# Fitting a Three-Part Surface: Substitutions in a Minibinder Against a Tail Fiber Assembly Protein

The surface covered here has three parts: a glycine- and phenylalanine-rich strand near the target's N-terminus, an acidic loop after it, and a helix that shows both greasy and acidic side chains. The target is the tail fiber assembly protein of *Escherichia coli*, and the binder is a 78-residue minibinder. Every structure and every outcome below was computed; none was measured.

Target sequence: MKMMWSPSVGGFFGEDSSHIPEDAVEVDESMWSRMMEGQLEGKIIVNGPDDLPVLEERPGPGPEEYRHQARLELADLRRQGLEHIESMRWRDKAVMNRLGEEEKQEYNAWLDWLDALDSTDISGAPDVVWPVMPVTVVPEHPQKKLPE

Starting binder, the first current lead: SVLDDVIEVRRSFGPGGDPEAFKEKVKRIIEKAYAEGLLTKSEKDAYIKFLEKNKNQFSPDRLLAVIKNILPALAGAQ

Folding the sequences together gives this model.
């Protein structure tokens, strides 16, 4: 499908759209896809020669943008930790007094890590020191499966 | 209504935001825009395919930039 780029709107329309502005120019699907992918990489789309869209580098992040990025990374790490705890069913096992000693130690390690994560100082982003995640899923090597 | 949904998605950014949940909200906005006649089926399918192809590269700010380019009709009367 061919796309239309409107320099005045700064956006794309499908060639079959009823809303195409009069200043729109045709771009093929490969150019459209490249522009959209460039935005995911952090670039911006601007008007180029012949009113065609081109990618430019976005201005470098300032301190607040770095802190925002660090908050997003913290959120993603917290999500991973909570999903791991949920998959192990440790909360339910604790309530039912079904945790073995090794499981108690693992659960506590993950809770300590979440506490450390929440206490991580991001004010110096991008130079943030993240706590090391307790479960090292070291290589898929069968070592974990090998009996002695 | 679609515009209201875009505004709500932008406002729902908070600590611990889930990029996958955010992508799913964007997909729902695109589907709704199609259902409301703001997008053609071809546009909807192209945008959904783009989101699925790039499933692990989204942050909320970059998805909003993409939405603005996908749904320029949401700017209303220019």
């Amino acid at each position: 499908m061919k796309m239309m780029w409107s320099p005045s709107v700064g956006g794309f329309f499908g060639e079959d759209s009823s809303h195409i502005p009069e200043d729109a120019v045709e771009v093929d699907e490969s150019m459209w896809s490249r522009m959209m992918e460039g935005q995911l990489e952090g670039k911006i789309i601007v008007n180029g020669p012949d009113d065609l869209p081109v990618l430019e580098e976005r201005p470098g992040p300032g301190p607040e943008e770095y802190r925002h990025q660090a908050r997003l990374e913290l959120a993603d790490l917290r999500r991973q930790g909570l999903e791991h705890i949920e998959s192990m069913r440790w909360r339910d096992k604790a309530v039912m007094n079904r945790l073995g000693e090794e499981e108690k130690q693992e659960y506590n390690a993950w809770l300590d890590w979440l506490d450390a994560l929440d206490s991580t100082d991001i004010s110096g982003a991008p130079d943030v020191v993240w706590p090391v995640m307790p479960v090292t899923v070291v290589p898929e090597h069968p070592q974990k499966k090998l009996p002695e | 209504s679609v515009l209201d949904d875009v505004i709500e998605v932008r406002r729902s950014f908070g600590p611990g935001g889930d990029p996958e949940a955010f992508k799913e909200k964007v997909k729902r906005i695109i589907e709704k825009a199609y259902a409301e006649g703001l997008l053609t089926k071809s546009e909807k399918d192209a945008y959904i395919k783009f989101l699925e192809k790039n499933k692990n590269q989204f942050s909320p700010d970059r998805l909003l930039a993409v939405i603005k380019n996908i749904l320029p009709a949401l700017a209303g009367a220019q």

On the target, the strand residues include Met3 and Gly10 to Gly14, the loop holds Asp16 and Ser17, and the helix runs through Glu29, Trp32, Met36, Glu37 and Leu40. The binder meets them mainly with its third and fourth helices. Each mutant below is compared with the current lead.

## Glutamate 43 to valine, alanine 65 to lysine, glutamine 78 to glutamate

In the starting binder, Glu43 on the third helix lay against the target's Gly14 and hydrogen-bonded to its backbone, though close to the like-charged Asp16. Ala65 only grazed the target's Gln39, and Gln78 had no steady contact. The triple mutant ranked far worse in silico, and the lead stood. No reliable pose emerged, so there are no new contacts to read. Valine cannot make glutamate's hydrogen bond, which may have contributed.

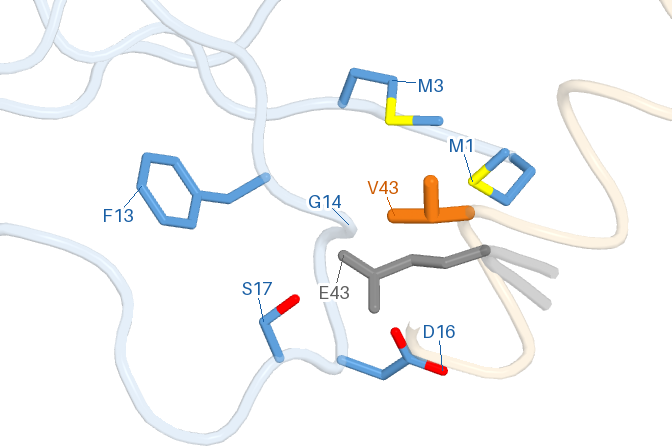
Glutamate 43 to valine on the binder, with the old side chain gray, the new one orange, and the target's Met1, Met3, Phe13, Gly14, Asp16 and Ser17 blue. In every panel, a dashed line is a polar contact in that particular model; the discussion ignores those that don't recur across predictions.

## Threonine 40 to serine, alanine 46 to leucine

Thr40, in the loop before the third helix, hydrogen-bonded to the target's Asp16. Ala46, on that helix, made only slight contact with Met3 and Trp32. This double mutant is predicted to boost binding, and it became the current lead. Ser40 kept the bond to Asp16, while Leu46 lay firmly against the target's Met3, Glu29 and Trp32. The larger hydrophobic side chain probably filled space that alanine left open, although the two substitutions were not separated.

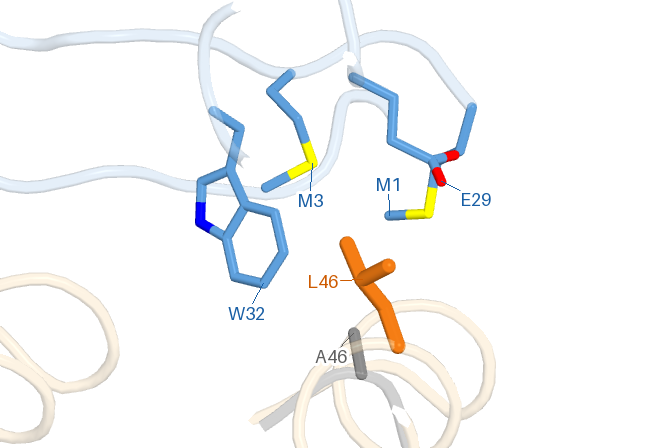
Alanine 46 to leucine on the binder, beside the target's Met1, Met3, Glu29 and Trp32.

## Phenylalanine 13 to tryptophan, phenylalanine 58 to tyrosine, aspartate 61 to glutamate, asparagine 69 to aspartate

Phe13 and Asp61 had no steady contact, and Phe58 touched the target's Leu40. Asn69, on the fourth helix, did more: its side chain bonded to the backbone of Gly10 and to Gln39, its backbone paired with that of Phe12, and it touched Met36. The mutant came out behind in the prediction, so the lead was kept. Tyr58 still reached Leu40, but Asp69 retained only the bond to Gln39. Trading a neutral amide for a negative charge may have cost the other contacts.

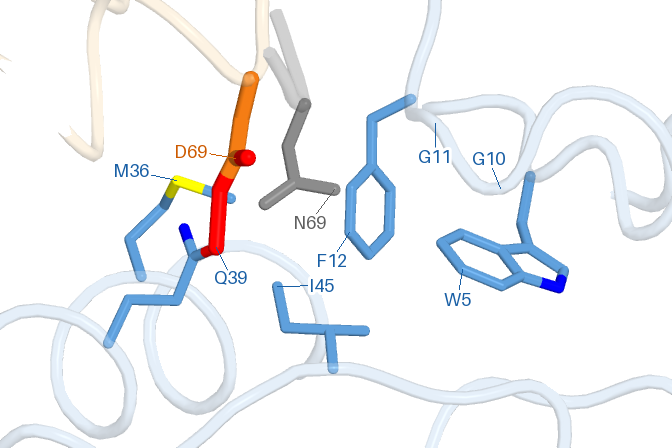
Asparagine 69 to aspartate on the binder, near the target's Trp5, Gly10, Gly11, Phe12, Met36, Gln39 and Ile45.

## Glycine 14 to arginine, serine 40 to threonine, isoleucine 48 to methionine

Gly14 and Ile48 of the binder had no steady contact, while Ser40 held the target's Asp16. The modelled interaction was essentially unchanged, and the lead stayed. Thr40 made the same hydrogen bond as Ser40, and the other two positions remained out of contact. Both serine and threonine carry a hydroxyl, which fits the even result.

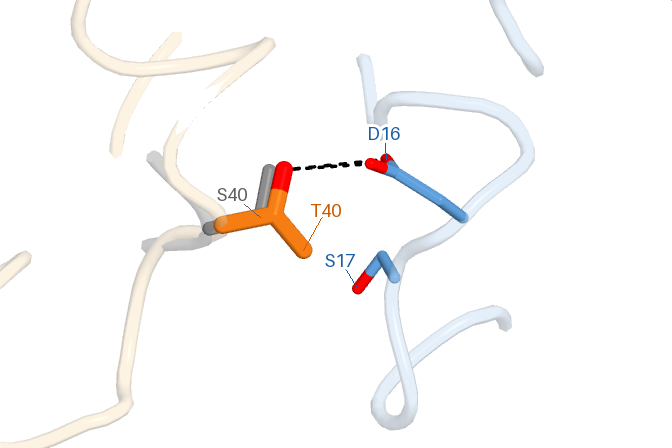
Serine 40 to threonine on the binder, facing the target's Asp16 and Ser17.

## Phenylalanine 13 to tyrosine, leucine 38 to phenylalanine, lysine 53 to arginine

Only Lys53, on the third helix, had a firm contact here, a salt bridge with the target's Glu37. Leu38 brushed His19, and Phe13 touched nothing steadily. The mutant ranked level with the lead, which was retained. Arg53 lost the salt bridge despite keeping the positive charge, so that contact may matter little to the prediction.

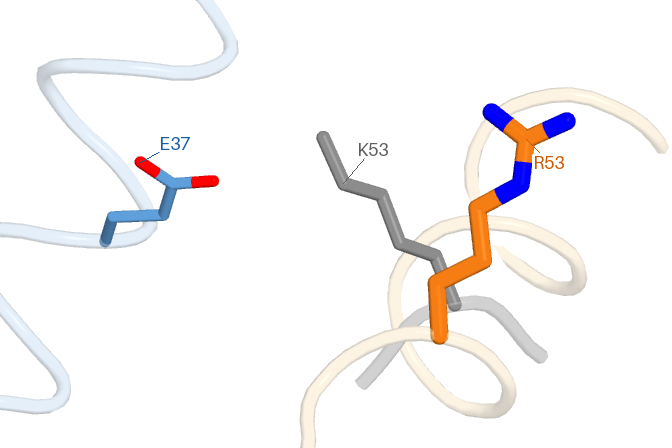
Lysine 53 to arginine on the binder, with the target's Glu37.

## Phenylalanine 50 to arginine, arginine 62 to leucine

Phe50, on the third helix, sat among the target's Trp32, Met36 and Leu40. Arg62, on the fourth, touched Leu40 and Gly42 and hydrogen-bonded to the backbone of Leu40. The double mutant is predicted to diminish binding greatly, and the lead remained. Its pose could not be trusted. Putting a charge where an aromatic ring met greasy residues is a likely cause, but the loss of Arg62 may share the blame.

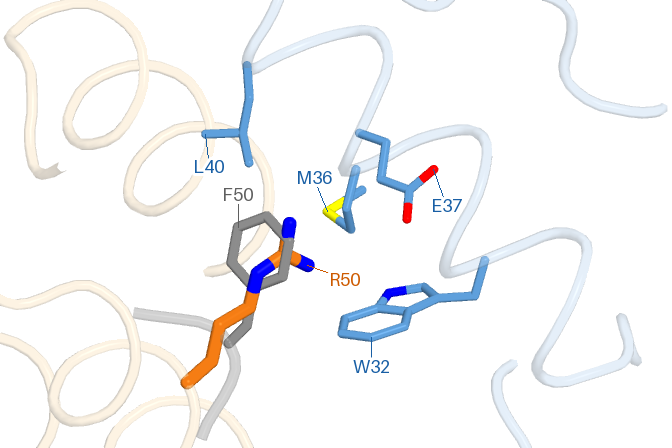
Phenylalanine 50 to arginine on the binder, among the target's Trp32, Met36, Glu37 and Leu40.

## Serine 40 to leucine, leucine 46 to arginine, phenylalanine 58 to glutamate, aspartate 61 to phenylalanine

Three of these positions were in use: Ser40 at the target's Asp16, Leu46 at Met3, Glu29 and Trp32, and Phe58 at Leu40. Asp61 was not. The mutant underperformed the lead by a wide margin in silico and was dropped. The model settled on no dependable pose. Charged side chains had replaced two hydrophobic ones at greasy contacts, a plausible reason for the fall.

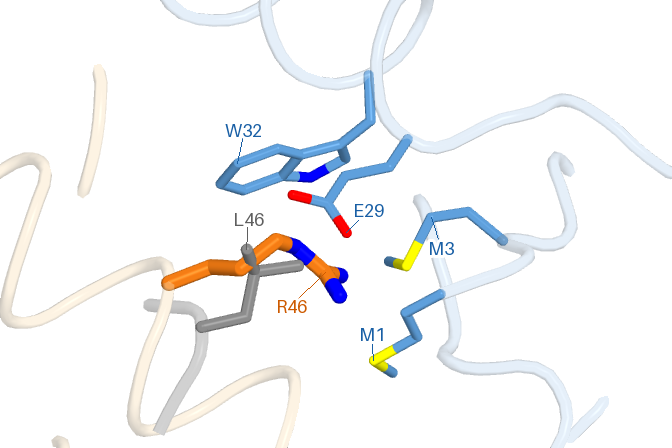
Leucine 46 to arginine, laid onto the earlier design's pose, with the target's Met1, Met3, Glu29 and Trp32.

## Glycine 14 to arginine, glycine 16 to aspartate, asparagine 54 to histidine

The binder's Gly14 and Gly16 were away from the target, and Asn54, on the third helix, touched Leu40. This mutant ranked better and became the current lead. Arg14 and Asp16 of the binder still made no steady contact, but His54 reached both Leu40 and Glu37, with a hydrogen bond to the latter. The larger, still polar ring may explain the gain, which came even though Lys53 lost its salt bridge and Asn69 its bond to Gly10.

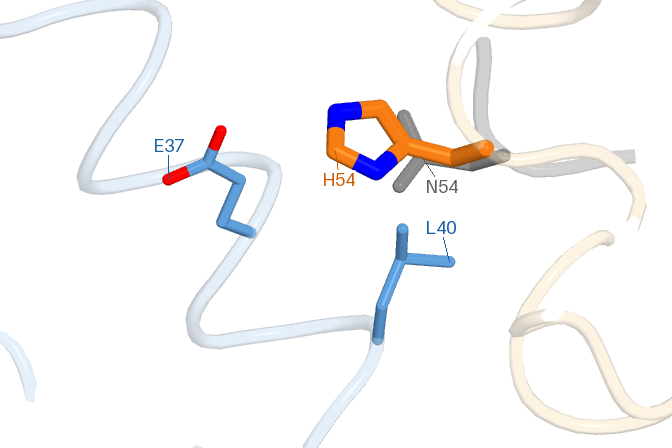
Asparagine 54 to histidine on the binder, beside the target's Glu37 and Leu40.

## Serine 42 to threonine, glutamine 57 to arginine, arginine 62 to lysine, glycine 76 to alanine

Ser42, on the third helix, touched the target's Met1 and bonded to Asp16. Gln57 scarcely met Leu40; Arg62 touched Leu40 and Gly42 but lay near the like-charged Arg58 of the target; Gly76 made no steady contact. The mutant outperformed the lead in silico and replaced it. The pose shifted. Thr42 added contact with Gly14 and a backbone bond to Asp16, Arg57 formed a salt bridge with Glu41, Lys62 bonded to the backbone of Leu40, and Ala76 met Phe13 and His19. The new charge pair probably helped, but credit cannot be divided.

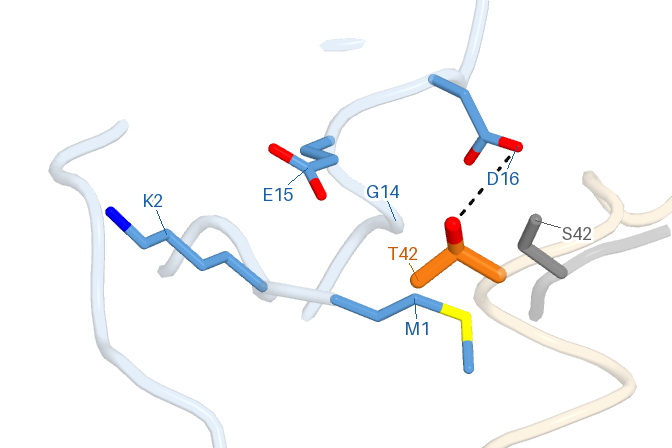
Serine 42 to threonine on the binder, near the target's Met1, Lys2, Gly14, Glu15 and Asp16.

## Lysine 49 to asparagine, phenylalanine 58 to asparagine, alanine 77 to leucine

Lys49, on the third helix, formed a salt bridge with the target's Glu29. Phe58 touched Leu40, and Ala77, near the binder's C-terminus, touched His19. The modelled interaction got weaker, and the lead held. Neither asparagine kept a steady contact, whereas Leu77 still met His19. Losing a charge pair and an aromatic contact together is a reasonable explanation.

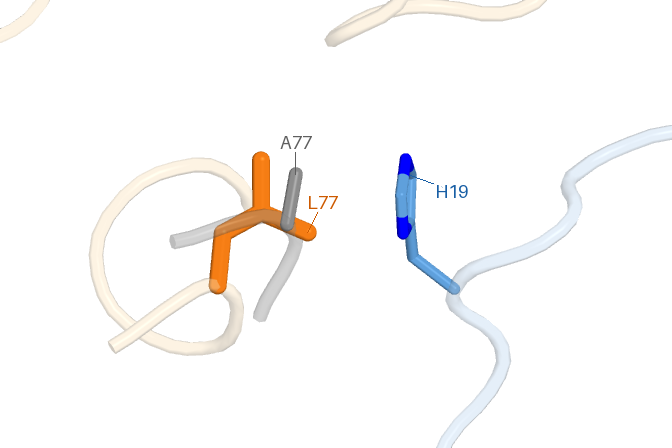
Alanine 77 to leucine on the binder, with the old binder laid onto the new pose and the target's His19 shown.

## Glutamate 43 to tyrosine, lysine 62 to valine, asparagine 69 to phenylalanine, alanine 76 to threonine

Glu43 now touched the target's Met3, Phe13 and Gly14 and bonded to the backbone of Gly14. Lys62 held Leu40, Asn69 met Met36 and Gln39, and Ala76 met Phe13 and His19. The mutant fell far behind in the prediction, leaving the lead in place. In a shifted pose, Tyr43 bonded to the backbones of Lys2 and Glu15, and Phe69 touched many residues, from Trp5 to Ile45. Val62 kept only its contact with Leu40, and Thr76 moved to Val9. The added contacts do not explain so large a drop.

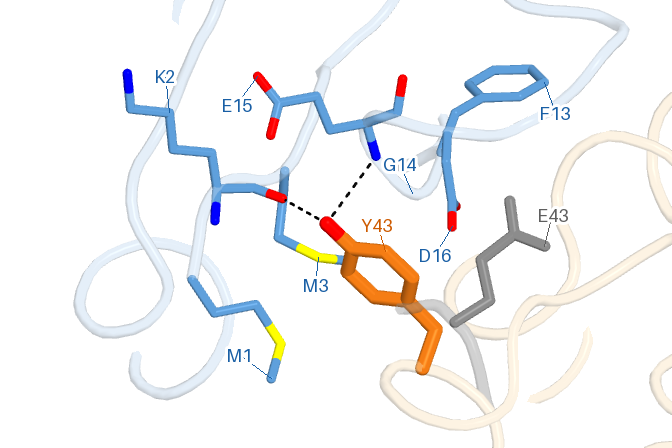
Glutamate 43 to tyrosine on the binder, with the target's Met1, Lys2, Met3, Phe13, Gly14, Glu15 and Asp16.

## Threonine 42 to leucine, lysine 62 to tyrosine, alanine 77 to valine

Thr42 touched Met1 and Gly14 and bonded to Asp16 through both side chain and backbone. Lys62 bonded to the backbone of Leu40, and Ala77 touched His19. The mutant is predicted to diminish binding, and the lead was unchanged. Leu42 gained Met3 but kept only the backbone bond to Asp16; Tyr62 touched Leu40 without the hydrogen bond, and Val77 made no steady contact. Leucine has no hydroxyl to offer an acidic partner, a likely part of the loss.

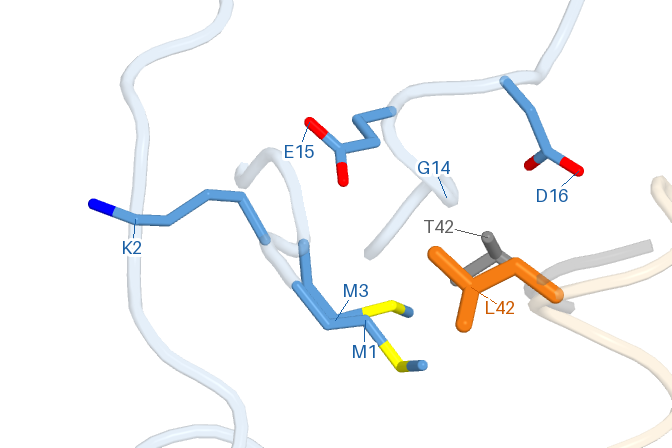
Threonine 42 to leucine on the binder, with the target's Met1, Lys2, Met3, Gly14, Glu15 and Asp16.

## Aspartate 61 to glutamate, proline 72 to isoleucine, alanine 73 to proline

Asp61 was out of contact. On the fourth helix, Pro72 touched the target's Val9 and Gly11, while Ala73 only skimmed Phe12 and Phe13. The mutant came out ahead in the prediction and became the current lead. Ile72 now met Gly11 and Phe13, and Pro73 also lay against Phe13. More hydrophobic contact with that ring may account for the improvement, though the pair was not tested separately.

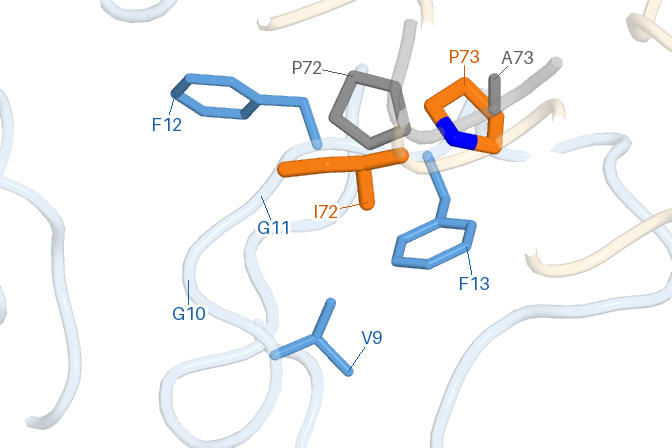
Proline 72 to isoleucine and alanine 73 to proline on the binder, near the target's Val9, Gly10, Gly11, Phe12 and Phe13.

## Glutamate 43 to aspartate, phenylalanine 50 to leucine, isoleucine 72 to threonine

Glu43 bonded to the backbone of Gly14, Phe50 touched Trp32, Met36, Glu37 and Leu40, and Ile72 met Gly11 and Phe13. The modelled interaction became much weaker, and the lead stayed. No credible pose was returned. All three new side chains are smaller than the old, so lost reach or filling is a fair suspicion.

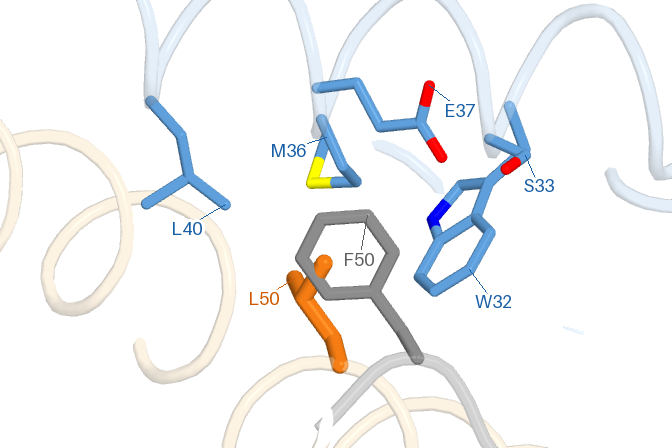
Phenylalanine 50 to leucine on the binder, with the target's Trp32, Ser33, Met36, Glu37 and Leu40.

## Leucine 46 to glutamine, phenylalanine 50 to tyrosine, histidine 54 to arginine

Leu46 touched Met1, Met3, Glu29 and Trp32; Phe50 sat among Trp32, Met36, Glu37 and Leu40; His54 held Glu37 and Leu40. The mutant ranked worse, so the lead survived. Gln46 gained a hydrogen bond to Trp32 but lost Met1 and Glu29, Tyr50 kept only Met36 and Leu40, and Arg54 had no steady contact. Added polarity in a greasy patch probably hurt.

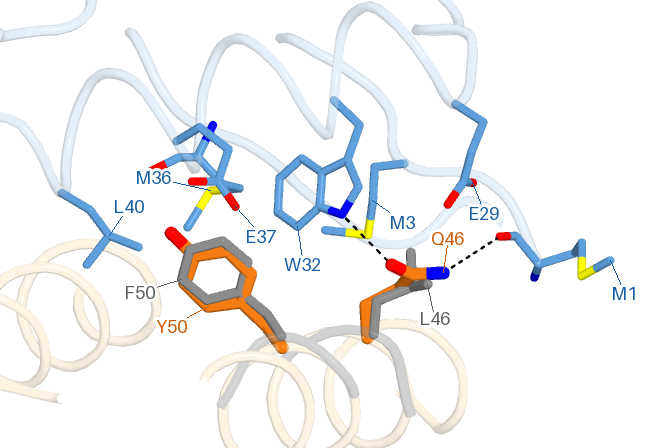
Phenylalanine 50 to tyrosine and leucine 46 to glutamine on the binder, with the target's Met1, Met3, Glu29, Trp32, Met36, Glu37 and Leu40.

## Serine 40 to threonine, threonine 42 to serine, arginine 57 to lysine

Ser40 and Thr42 both bonded to the target's Asp16, and Arg57 formed a salt bridge with Glu41. The mutant underperformed badly in silico, and the lead was kept. Thr40 held its bond, but Ser42 lost Gly14 and the backbone bond to Asp16, and Lys57 made no steady contact. The missing charge pair may have contributed, yet the size of the drop is hard to explain from such mild exchanges.

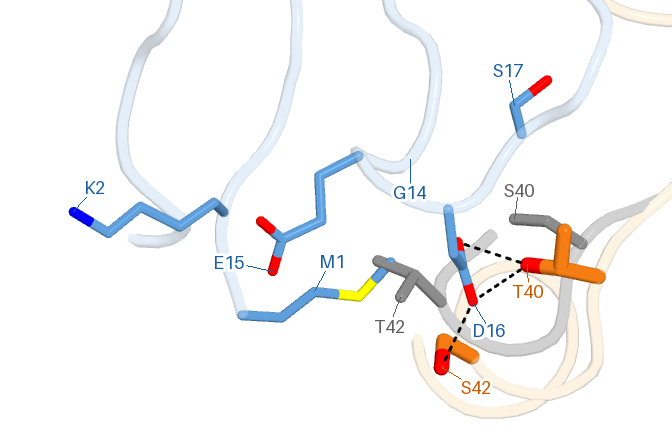
Threonine 42 to serine and serine 40 to threonine on the binder, with the target's Met1, Lys2, Gly14, Glu15, Asp16 and Ser17.

## Glutamate 43 to valine, leucine 46 to tyrosine, lysine 49 to tyrosine

Glu43 bonded to the backbone of Gly14, Leu46 filled the space by Met1, Met3, Glu29 and Trp32, and Lys49 paired with Glu29. The mutant is predicted to bind far less well, and the lead remained. Again the pose was too uncertain to interpret. Two charged side chains were lost, including the one facing the acidic Glu29, which is a plausible reason.

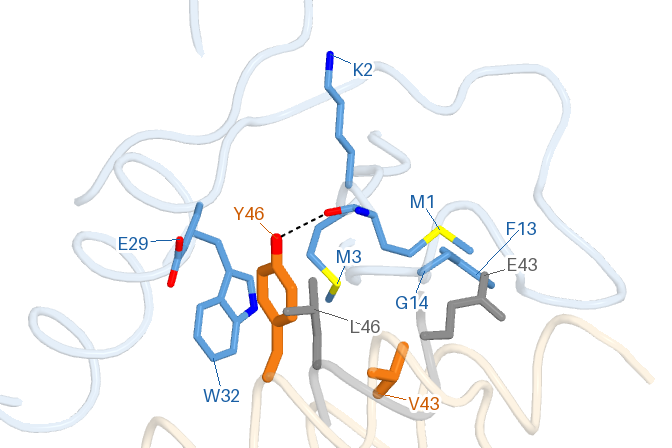
Leucine 46 to tyrosine and glutamate 43 to valine on the binder, with the target's Met1, Lys2, Met3, Phe13, Gly14, Glu29 and Trp32.

## Glutamate 24 to glutamine, alanine 65 to proline

Glu24, on the second helix, had no steady contact, and Ala65, on the fourth, hardly met Gln39. The mutant ranked worse than the lead. Pro65 did gain contact with Gln39, so contacts do not explain the result; proline can strain a helix, which is one possibility.

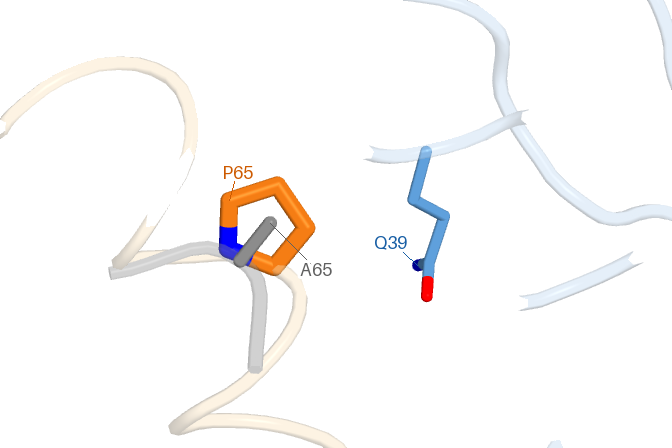
Alanine 65 to proline on the binder, beside the target's Gln39.

## The final design

The overall best was therefore the mutant that introduced Glu61, Ile72 and Pro73, which also carried every substitution accepted earlier. It is predicted to bind far better than the starting binder, with a confidently modelled interface.

Final sequence: SVLDDVIEVRRSFRPDGDPEAFKEKVKRIIEKAYAEGLLSKTEKDLYIKFLEKHKNRFSPEKLLAVIKNILIPLAAAQ

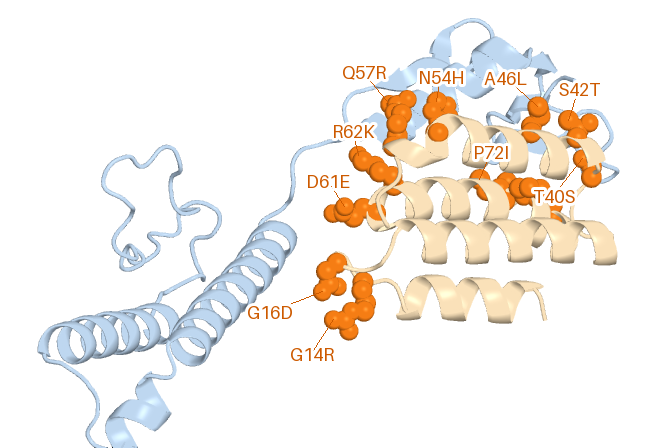
The whole final complex, with the target pale blue, the binder pale orange, and side chains that differ from the start shown as orange spheres.

## What this target wants from a binder

The predictions favor a third helix that carries most of the interface. Against the target's Met3, Trp32, Met36 and Leu40, they favor leucine at 46 and phenylalanine at 50; arginine, a more polar side chain or a poorly matched hydrophobic one at these positions always appeared in mutants that ranked worse. Phenylalanine at 58, against Leu40, follows the same pattern.

Near the acidic loop, a small hydroxyl side chain suits position 40, where serine and threonine were close to interchangeable in one comparison, and threonine is favored at 42. Glutamate at 43 is worth keeping: valine, tyrosine and aspartate all came in mutants that ranked far worse.

Along the acidic edge of the target's helix, the predictions favor lysine at 49 for Glu29, histidine at 54 for Glu37 and arginine at 57 for Glu41. Lysine 53 seems less critical. On the fourth helix, lysine at 62 and asparagine at 69 look best kept, while isoleucine at 72, proline at 73 and alanine at 76 suit the surface around Phe13.

What to avoid is charge in the greasy patch, loss of the matched charges, and trust in contact number alone. Since substitutions were always made together, each of these lessons remains a tendency, not an isolated effect.